A tryptophan on one of the target's helices, flanked by greasy side chains from neighbouring strands and loops, was the most distinctive residue of this site. The target was a DUF4440 domain-containing protein from Acidobacteriota, and the binder was a helical minibinder of 81 residues.

Target sequence: MRKILSITGLFVAAVTMSFGQTTARPEQNNSEQAVLKLTQEWLDAEDPVDRAVLNRIIADDFLGTGPMGTTVSKADVIPAEGSASRGLAISGQDIKVRVFGDTAIVTGRGVPKAQNRPELRITVVFVKRADRWQMVAGHLSAVPLNPE

Starting binder: SELVRRARAADSFEEVMELARRLGGNPFGPPDPASMDDEQRIEQLENALRYIRSFDQDDPEIRALERALRRELRRVRRRAA

The two are predicted to dock like this:
């Protein structure tokens, strides 16, 4: 009787079951927390502008679309040194991070502190490269301020 | 306000778009426009006018910016024609 085959079959089944997981692994929890932190750092770095933080978080190959409908690159979204404040004190609320291996999708609300500004809906994508999460894509839309 | 005064006085694409960034800024706002041609400028002005409709339409700063955007759009369209 070959008991070795039974042990090998169990090991393969256990590995397969791990890929179909119903419980987040510690690496996924760490990745979710890392991307959540980067998302908050990103929004905080928009006003006052922190170019060092933005350069670190935004990937060199970033491509996004803003609420104006314009496609923008990394060079477009990082203001020149000494740029005036853009009035962009936005609180990230209801931020949800979903991790798919080395890719993370972030959704949430960008709630401006100023009352005369629309709330934003945020979708951004992070990719982990060389043990660093960087933002590679994003889309922002605006919720109109038109009460009836 | 200072922004209303600047919007009323603005007579260049660069000034109008800088005011738009200050008032209606967002993380993925338009680039600095230093090398845009007239077709690109028209597109950015049209985009800004669509976006500003999401703002408080009774705000004097929004009204002044809208007028400045429309004035600049007419000016660029005439030049491009």
């Amino acid at each position: 009787m070959r008991k070795i085959l039974s042990i090998t079959g169990l090991f393969v089944a256990a590995v397969t079951m791990s890929f179909g997981q119903t419980t987040a692994r510690p690496e996924q929890n760490n990745s979710e927390q890392a991307v959540l932190k980067l998302t908050q750092e990103w929004l905080d770095a928009e006003d006052p502008v922190d170019r060092a933080v933005l350069n670190r978080i935004i990937a060199d190959d970033f491509l996004g679309t803003g609420p104006m409908g314009t496609t923008v690159s990394k060079a477009d979204v990082i203001p020149a040194e000494g740029s005036a404040s853009r009035g962009l004190a936005i609180s990230g609320q209801d931020i949800k991070v979903r991790v798919f291996g080395d890719t993370a999708i972030v959704t949430g609300r960008g709630v401006p502190k100023a009352q005369n500004r629309p709330e934003l809906r945020i979708t951004v994508v992070f990719v982990k490269r060389a043990d660093r999460w960087q933002m590679v894509a994003g889309h922002l839309s605006a919720v109109p301020l038109n009460p009836e | 306000s200072e922004l209303v005064r600047r919007a009323r006085a603005a007579d260049s694409f660069e000034e109008v778009m800088e005011l738009a960034r200050r008032l209606g800024g967002n993380p993925f706002g338009p680039p600095d426009p230093a090398s845009m041609d007239d077709e690109q400028r028209i597109e950015q002005l049209e985009n800004a006018l669509r976006y500003i409709r999401s703002f408080d339409q009774d705000d004097p700063e929004i009204r002044a910016l809208e007028r400045a955007l429309r004035r600049e759009l007419r000016r660029v369209r005439r030049r491009a024609a």

In the starting design, binder P27 and F28 lay against that tryptophan, target W42. Binder Y51 covered target P67, M68 and A142, while binder S54 made a backbone hydrogen bond with target L145. All structures and outcomes here came from computer modelling, and none was measured at the bench. Each candidate carried several replacements in the binder and was compared with the parent sequence, meaning the best design up to that point.

The first candidate, E to V at position 18 and P to A at position 30, left predicted affinity about the same. Binder E18 had only grazed the target, so there was little to lose. Alanine gave up the proline's contact with target M68, but binder M17 met that residue instead, perhaps compensating. The starting design remained the parent.

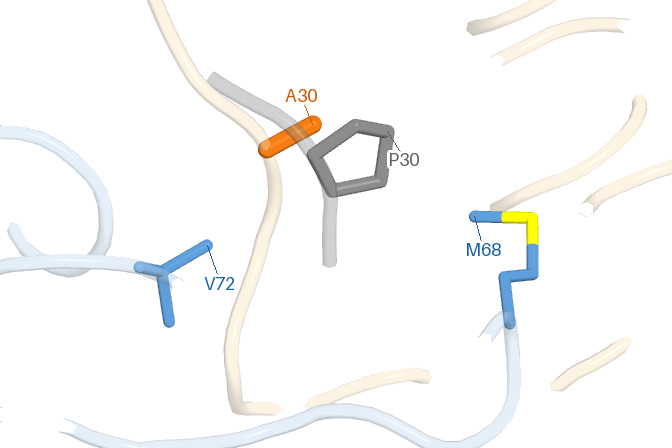
P to A at position 30 near target M68 and V72, with the old side chain gray, the new one orange and target residues blue. In every panel, a dashed line is a polar contact in that particular model; some don't hold up in repeat predictions, and the text doesn't count them.

R to D at position 21 with G to M at position 25 brought a predicted gain. Binder M25 rested against target M68, a nonpolar contact that glycine could not supply, and binder P27 shifted from target W42 and E46 to P67 and L120. Position 21 stayed peripheral, though removing a positive charge near target R86 may also have helped. This pair became the parent sequence.

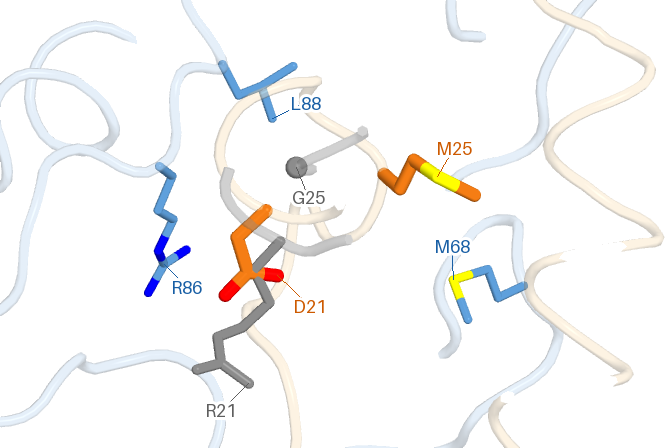
G to M at position 25 and R to D at position 21, with target M68, R86 and L88.

Next came G to L at position 24, S to T at position 54 and D to N at position 59, and the modelled interaction got much weaker. Binder L24 reached target M68, but T54 lost the serine's backbone bond to target L145 and its fit against P118. Binder N59 also loosened from target N116. Threonine's extra methyl may have crowded a tight spot.

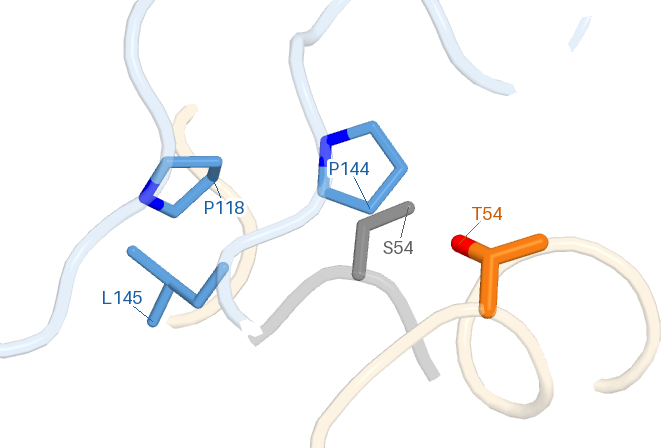
S to T at position 54 beside target P118, P144 and L145.

M to A at position 25 plus I to R at position 62 produced a large predicted loss. Alanine lay against target L88 instead of M68, and binder P27 slid back to target W42 and E46, suggesting that methionine had helped position the loop. Binder R62 found no stable partner, and a charge replacing isoleucine could also have disturbed the binder's own fold.

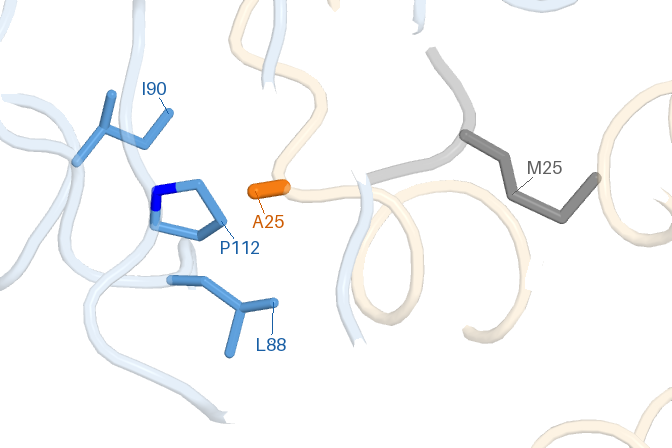
M to A at position 25 with target L88, I90 and P112, the old binder overlaid on the new pose.

Predicted affinity was far lower with L to F at position 23, R to A at position 53 and D to K at position 59. Binder F23 kept the backbone bond to target R117, and position 53 was marginal either way. Binder K59 drew back from target N116, possibly repelled by neighbouring R117, although such modest contact changes hardly explained the size of the drop.

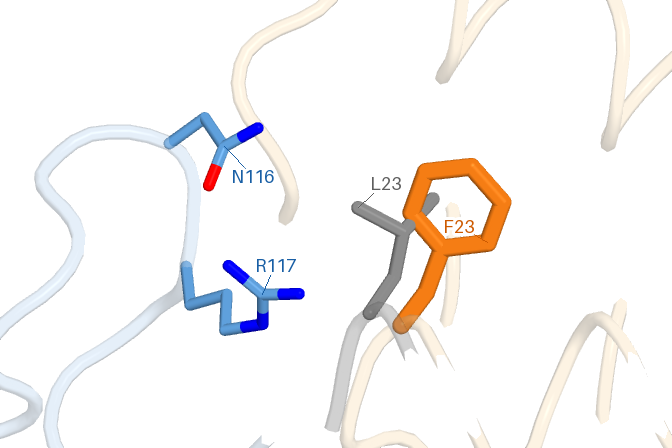
L to F at position 23 next to target N116 and R117.

Combining D to A at position 21, N to D at position 26 and R to K at position 53 was predicted to weaken binding. Binder D26 gained contact with target M68, an unpromising partner for a carboxylate, while positions 21 and 53 stayed peripheral. Binder D59 formed a salt bridge with target R117, but both it and binder D56 lost contacts with target N116.

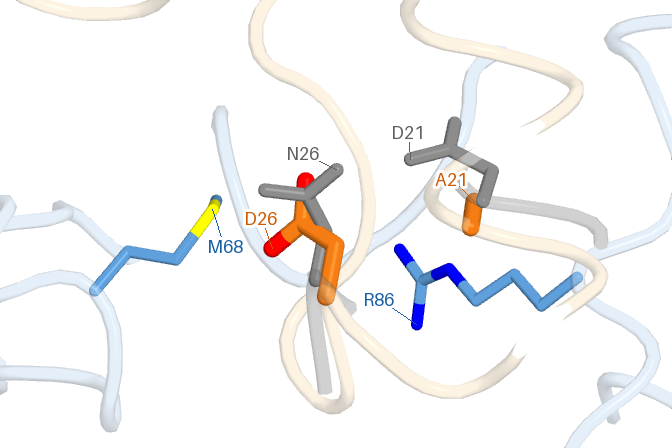
D to A at position 21 and N to D at position 26, with target M68 and R86.

With N to I at position 47 and S to R at position 54, predicted affinity fell sharply. Isoleucine met target M68 as asparagine had. Binder R54 kept the bond to target L145 and added one to the backbone of A142, yet both it and binder Y51 lost target P118. An extra hydrogen bond was no guarantee of a better fit.

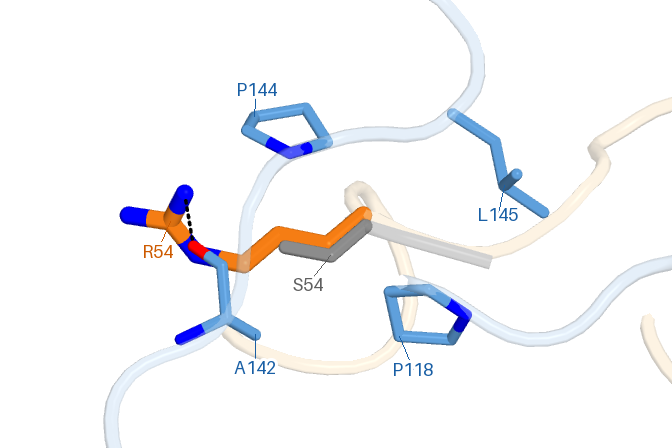
S to R at position 54 among target P118, A142, P144 and L145.

P to A at position 27 and P to G at position 30 made no appreciable difference to predicted binding. Binder A27 kept target P67 but let go of L88, L120 and L140. Binder G30, with the backbone NH that proline lacks, formed a main-chain bond with target D76, which may have offset that loss. The parent was unchanged.

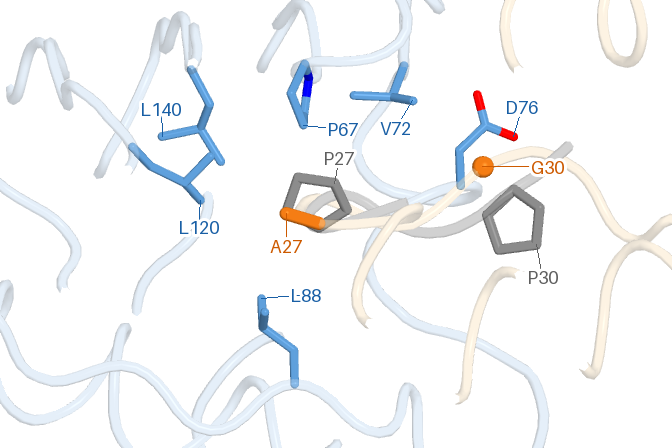
P to A at position 27 and P to G at position 30, with target P67, V72, D76, L88, L120 and L140.

A predicted loss followed M to Q at position 25 and P to K at position 27. Binder Q25 left target M68 for the area around P112 and P118, while binder K27 lay along target W42 and formed a salt bridge with E46. Binder L23, N47 and Y51 each lost a contact, so the rearrangement seemingly cost more than it returned.

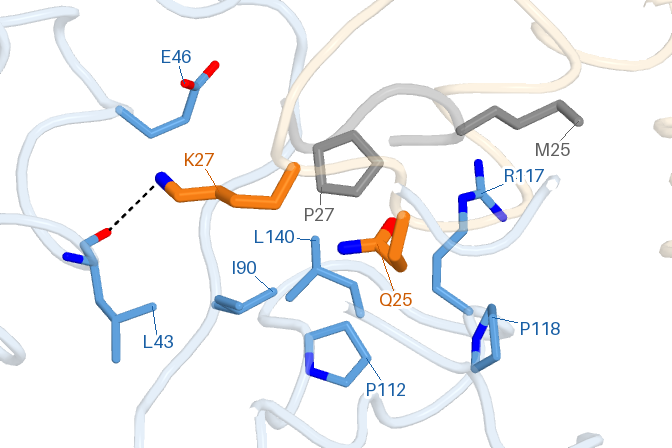
P to K at position 27 and M to Q at position 25, with target L43, E46, I90, P112, R117, P118 and L140.

S to M at position 54 with D to V at position 56 was predicted to weaken binding greatly. Methionine retained the serine's contacts and added target A142. Valine reached target L145 but lost the aspartate's backbone bond with N116, and binder D59 also parted from N116. The damage could have come from bulk at 54, the altered loop at 56, or both.

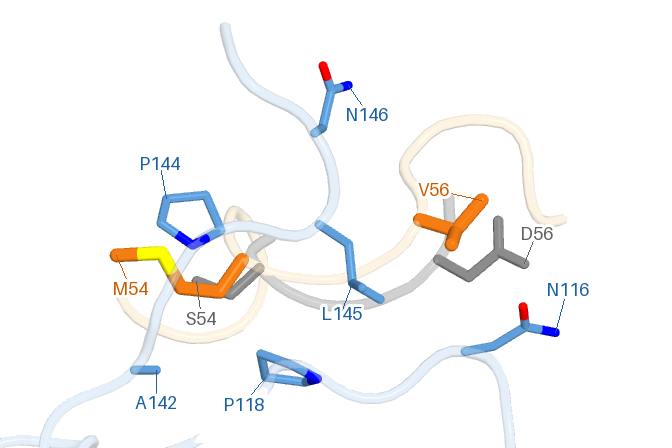
S to M at position 54 and D to V at position 56, with target N116, P118, A142, P144, L145 and N146.

For R to F at position 22 and Y to I at position 51, the predicted loss was severe, and the binder could not be placed reliably. In the parent, binder R22 had bonded through its backbone to target R117, and Y51 had spanned target P67, M68, P118 and A142. Isoleucine plausibly could not cover that surface, but its share of the loss was unknown.

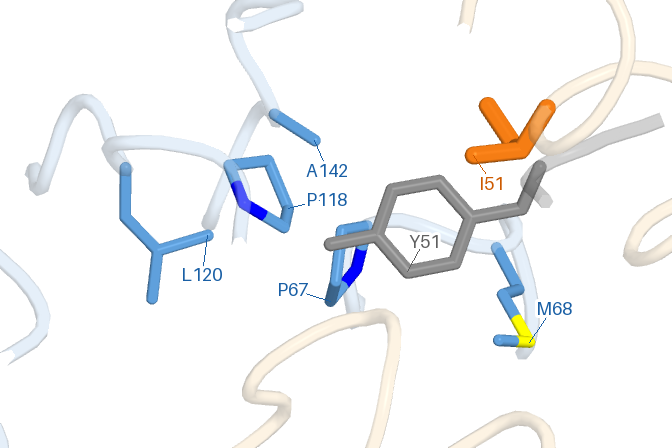
Y to I at position 51, with target P67, M68, P118, L120 and A142.

Predicted affinity held steady with Q to Y at position 44, N to G at position 47 and R to K at position 53. Binder Y44 settled against target M68 as G47 largely released it, apparently an even trade, and K53 had no lasting contact. None of the three was carried forward from this candidate.

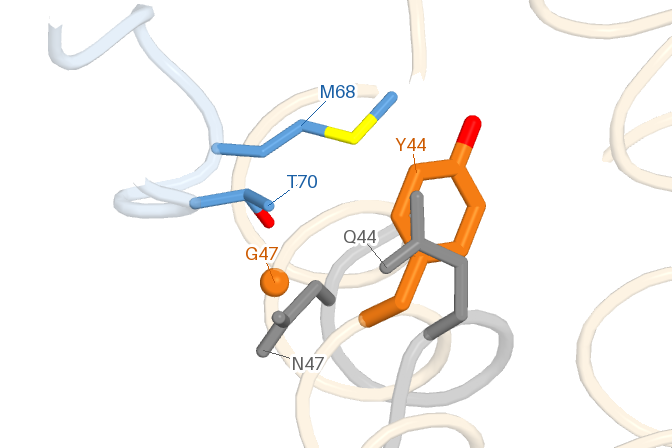
Q to Y at position 44 and N to G at position 47, near target M68 and T70.

D to L at position 59 and I to N at position 62 made the modelled interaction far weaker. Leucine still touched target N116, and position 62 still only skimmed it, so the contacts offered little explanation. Aspartate may have stabilized the start of the binder's fourth helix, and isoleucine may have supported its core.

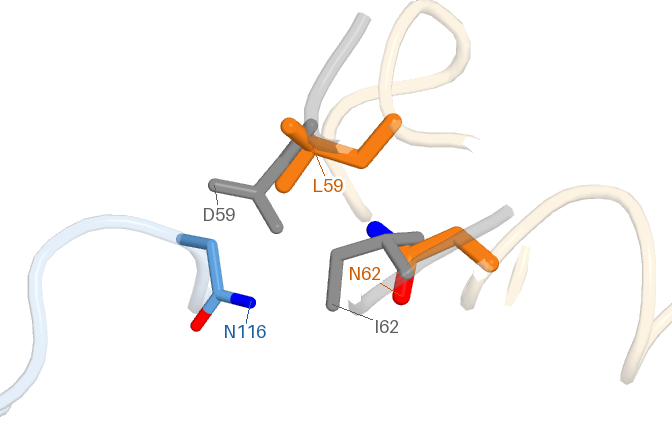
D to L at position 59 and I to N at position 62, beside target N116.

P to A at position 27, P to S at position 30 and N to G at position 47 were together predicted to strengthen binding. Binder A27 shed most of the proline's contacts, while S30 made a backbone bond with target D76. As G47 withdrew from target M68, binder M17 and A48 closed in on it. Similar replacements had been neutral in separate candidates, so the benefit may have depended on the combination. This became the new parent sequence.

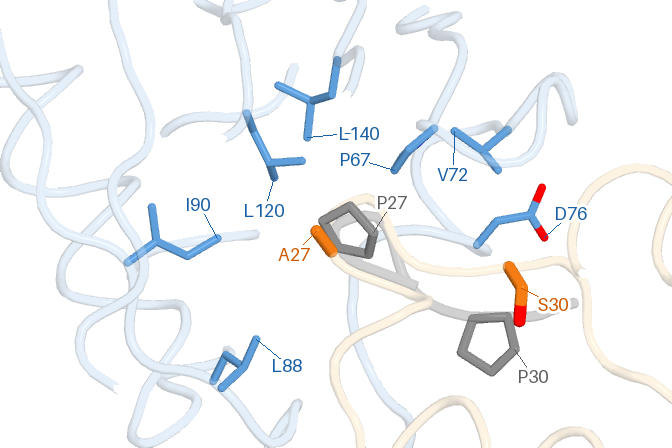
P to A at position 27 and P to S at position 30, with target P67, V72, D76, L88, I90, L120 and L140.

N to G at position 26 with Q to E at position 44 gave neither a predicted gain nor a loss. Position 26 remained marginal, and binder E44 hydrogen-bonded to target T70. In exchange, binder S30 lost its bond to target D76 and binder A48 left target M68. The parent stayed.

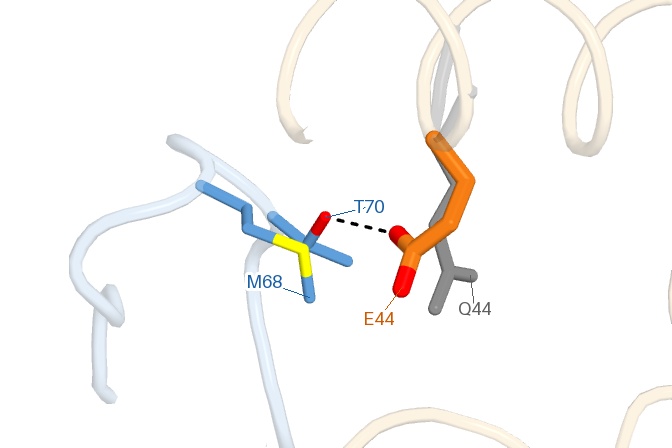
Q to E at position 44, with target M68 and T70.

After D to E at position 21 and G to A at position 29, the modelled interaction was about as strong as before. The longer glutamate reached target S85 and the backbone of R86, while binder A29 only brushed the surface. The bond from binder S30 to target D76 disappeared again, perhaps cancelling the benefit, and the parent was retained.

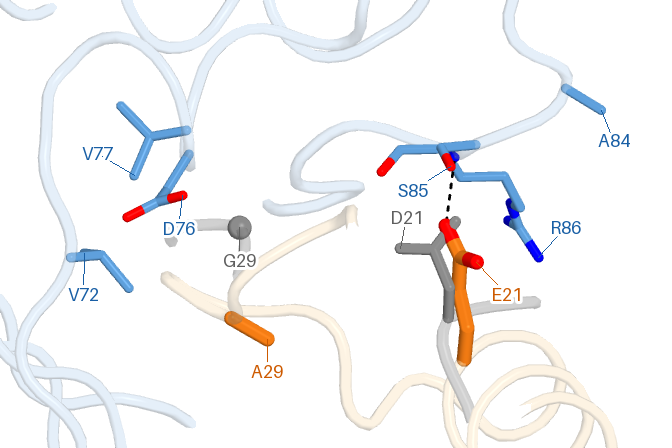
D to E at position 21 and G to A at position 29, with target V72, D76, V77, A84, S85 and R86.

F to Y at position 28, A to P at position 48 and F to M at position 55 led to much lower predicted affinity. Binder Y28 kept the ring's contacts and added target T65 and V77, but brought a hydroxyl into a largely nonpolar pocket. Binder P48 still met target M68, though proline could have strained its helix, and M55 abandoned target R117 and P118 for L145. Any of these might have been responsible.

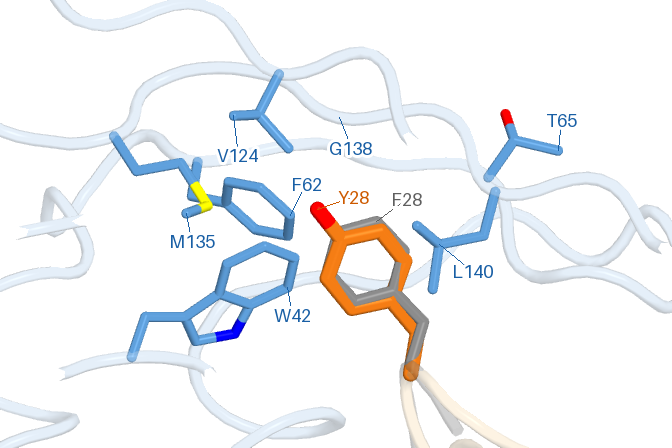
F to Y at position 28 among target W42, F62, T65, V124, M135, G138 and L140.

R to K at position 22 and P to T at position 31 left predicted binding essentially level. Neither basic residue at 22 engaged the target firmly. Binder T31 swapped the proline's contacts with target T70 and D76 for a hydrogen bond to D76, seemingly of similar value, and the parent was kept.

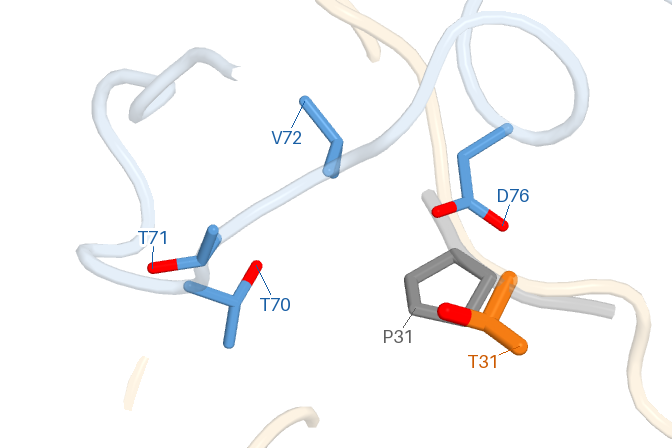
P to T at position 31, with target T70, T71, V72 and D76.

The best design overall therefore carried R to D at position 21, G to M at 25, P to A at 27, P to S at 30 and N to G at 47. Its predicted affinity was far higher than the starting design's, and its interface was modelled with confidence.

Final binder: SELVRRARAADSFEEVMELADRLGMNAFGSPDPASMDDEQRIEQLEGALRYIRSFDQDDPEIRALERALRRELRRVRRRAA

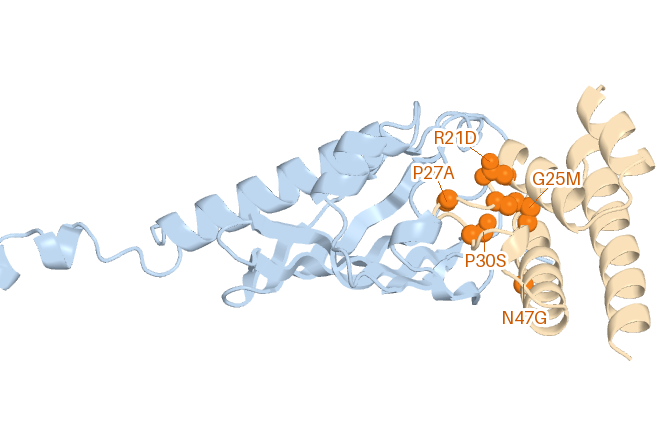
The final complex, with the target pale blue, the binder pale orange and side chains that differ from the start shown as orange spheres.

Taken together, the predictions favored three areas of contact, though no replacement was tested alone. Binder F28 filled the nonpolar pocket of target W42, F62, G66, G138 and L140. Binder M17, A48 and the aromatic Y51 gathered around target M68, with Y51 also covering P67, L120 and A142. A small serine at binder position 54 paired with the backbone of target L145, while binder F55 rested against target R117 and P118.

Around these, the predictions favored methionine at binder position 25, even though it made no firm contact in the final model, and the combination of small residues at 27, 30 and 47. Positions 22, 31 and 44 tolerated some variation. Every candidate that enlarged S54 or replaced M25, D59 or I62 had lower predicted affinity, as did those that altered F28, Y51 or F55. Those were the replacements to avoid, even when they offered a new hydrogen bond or more contact.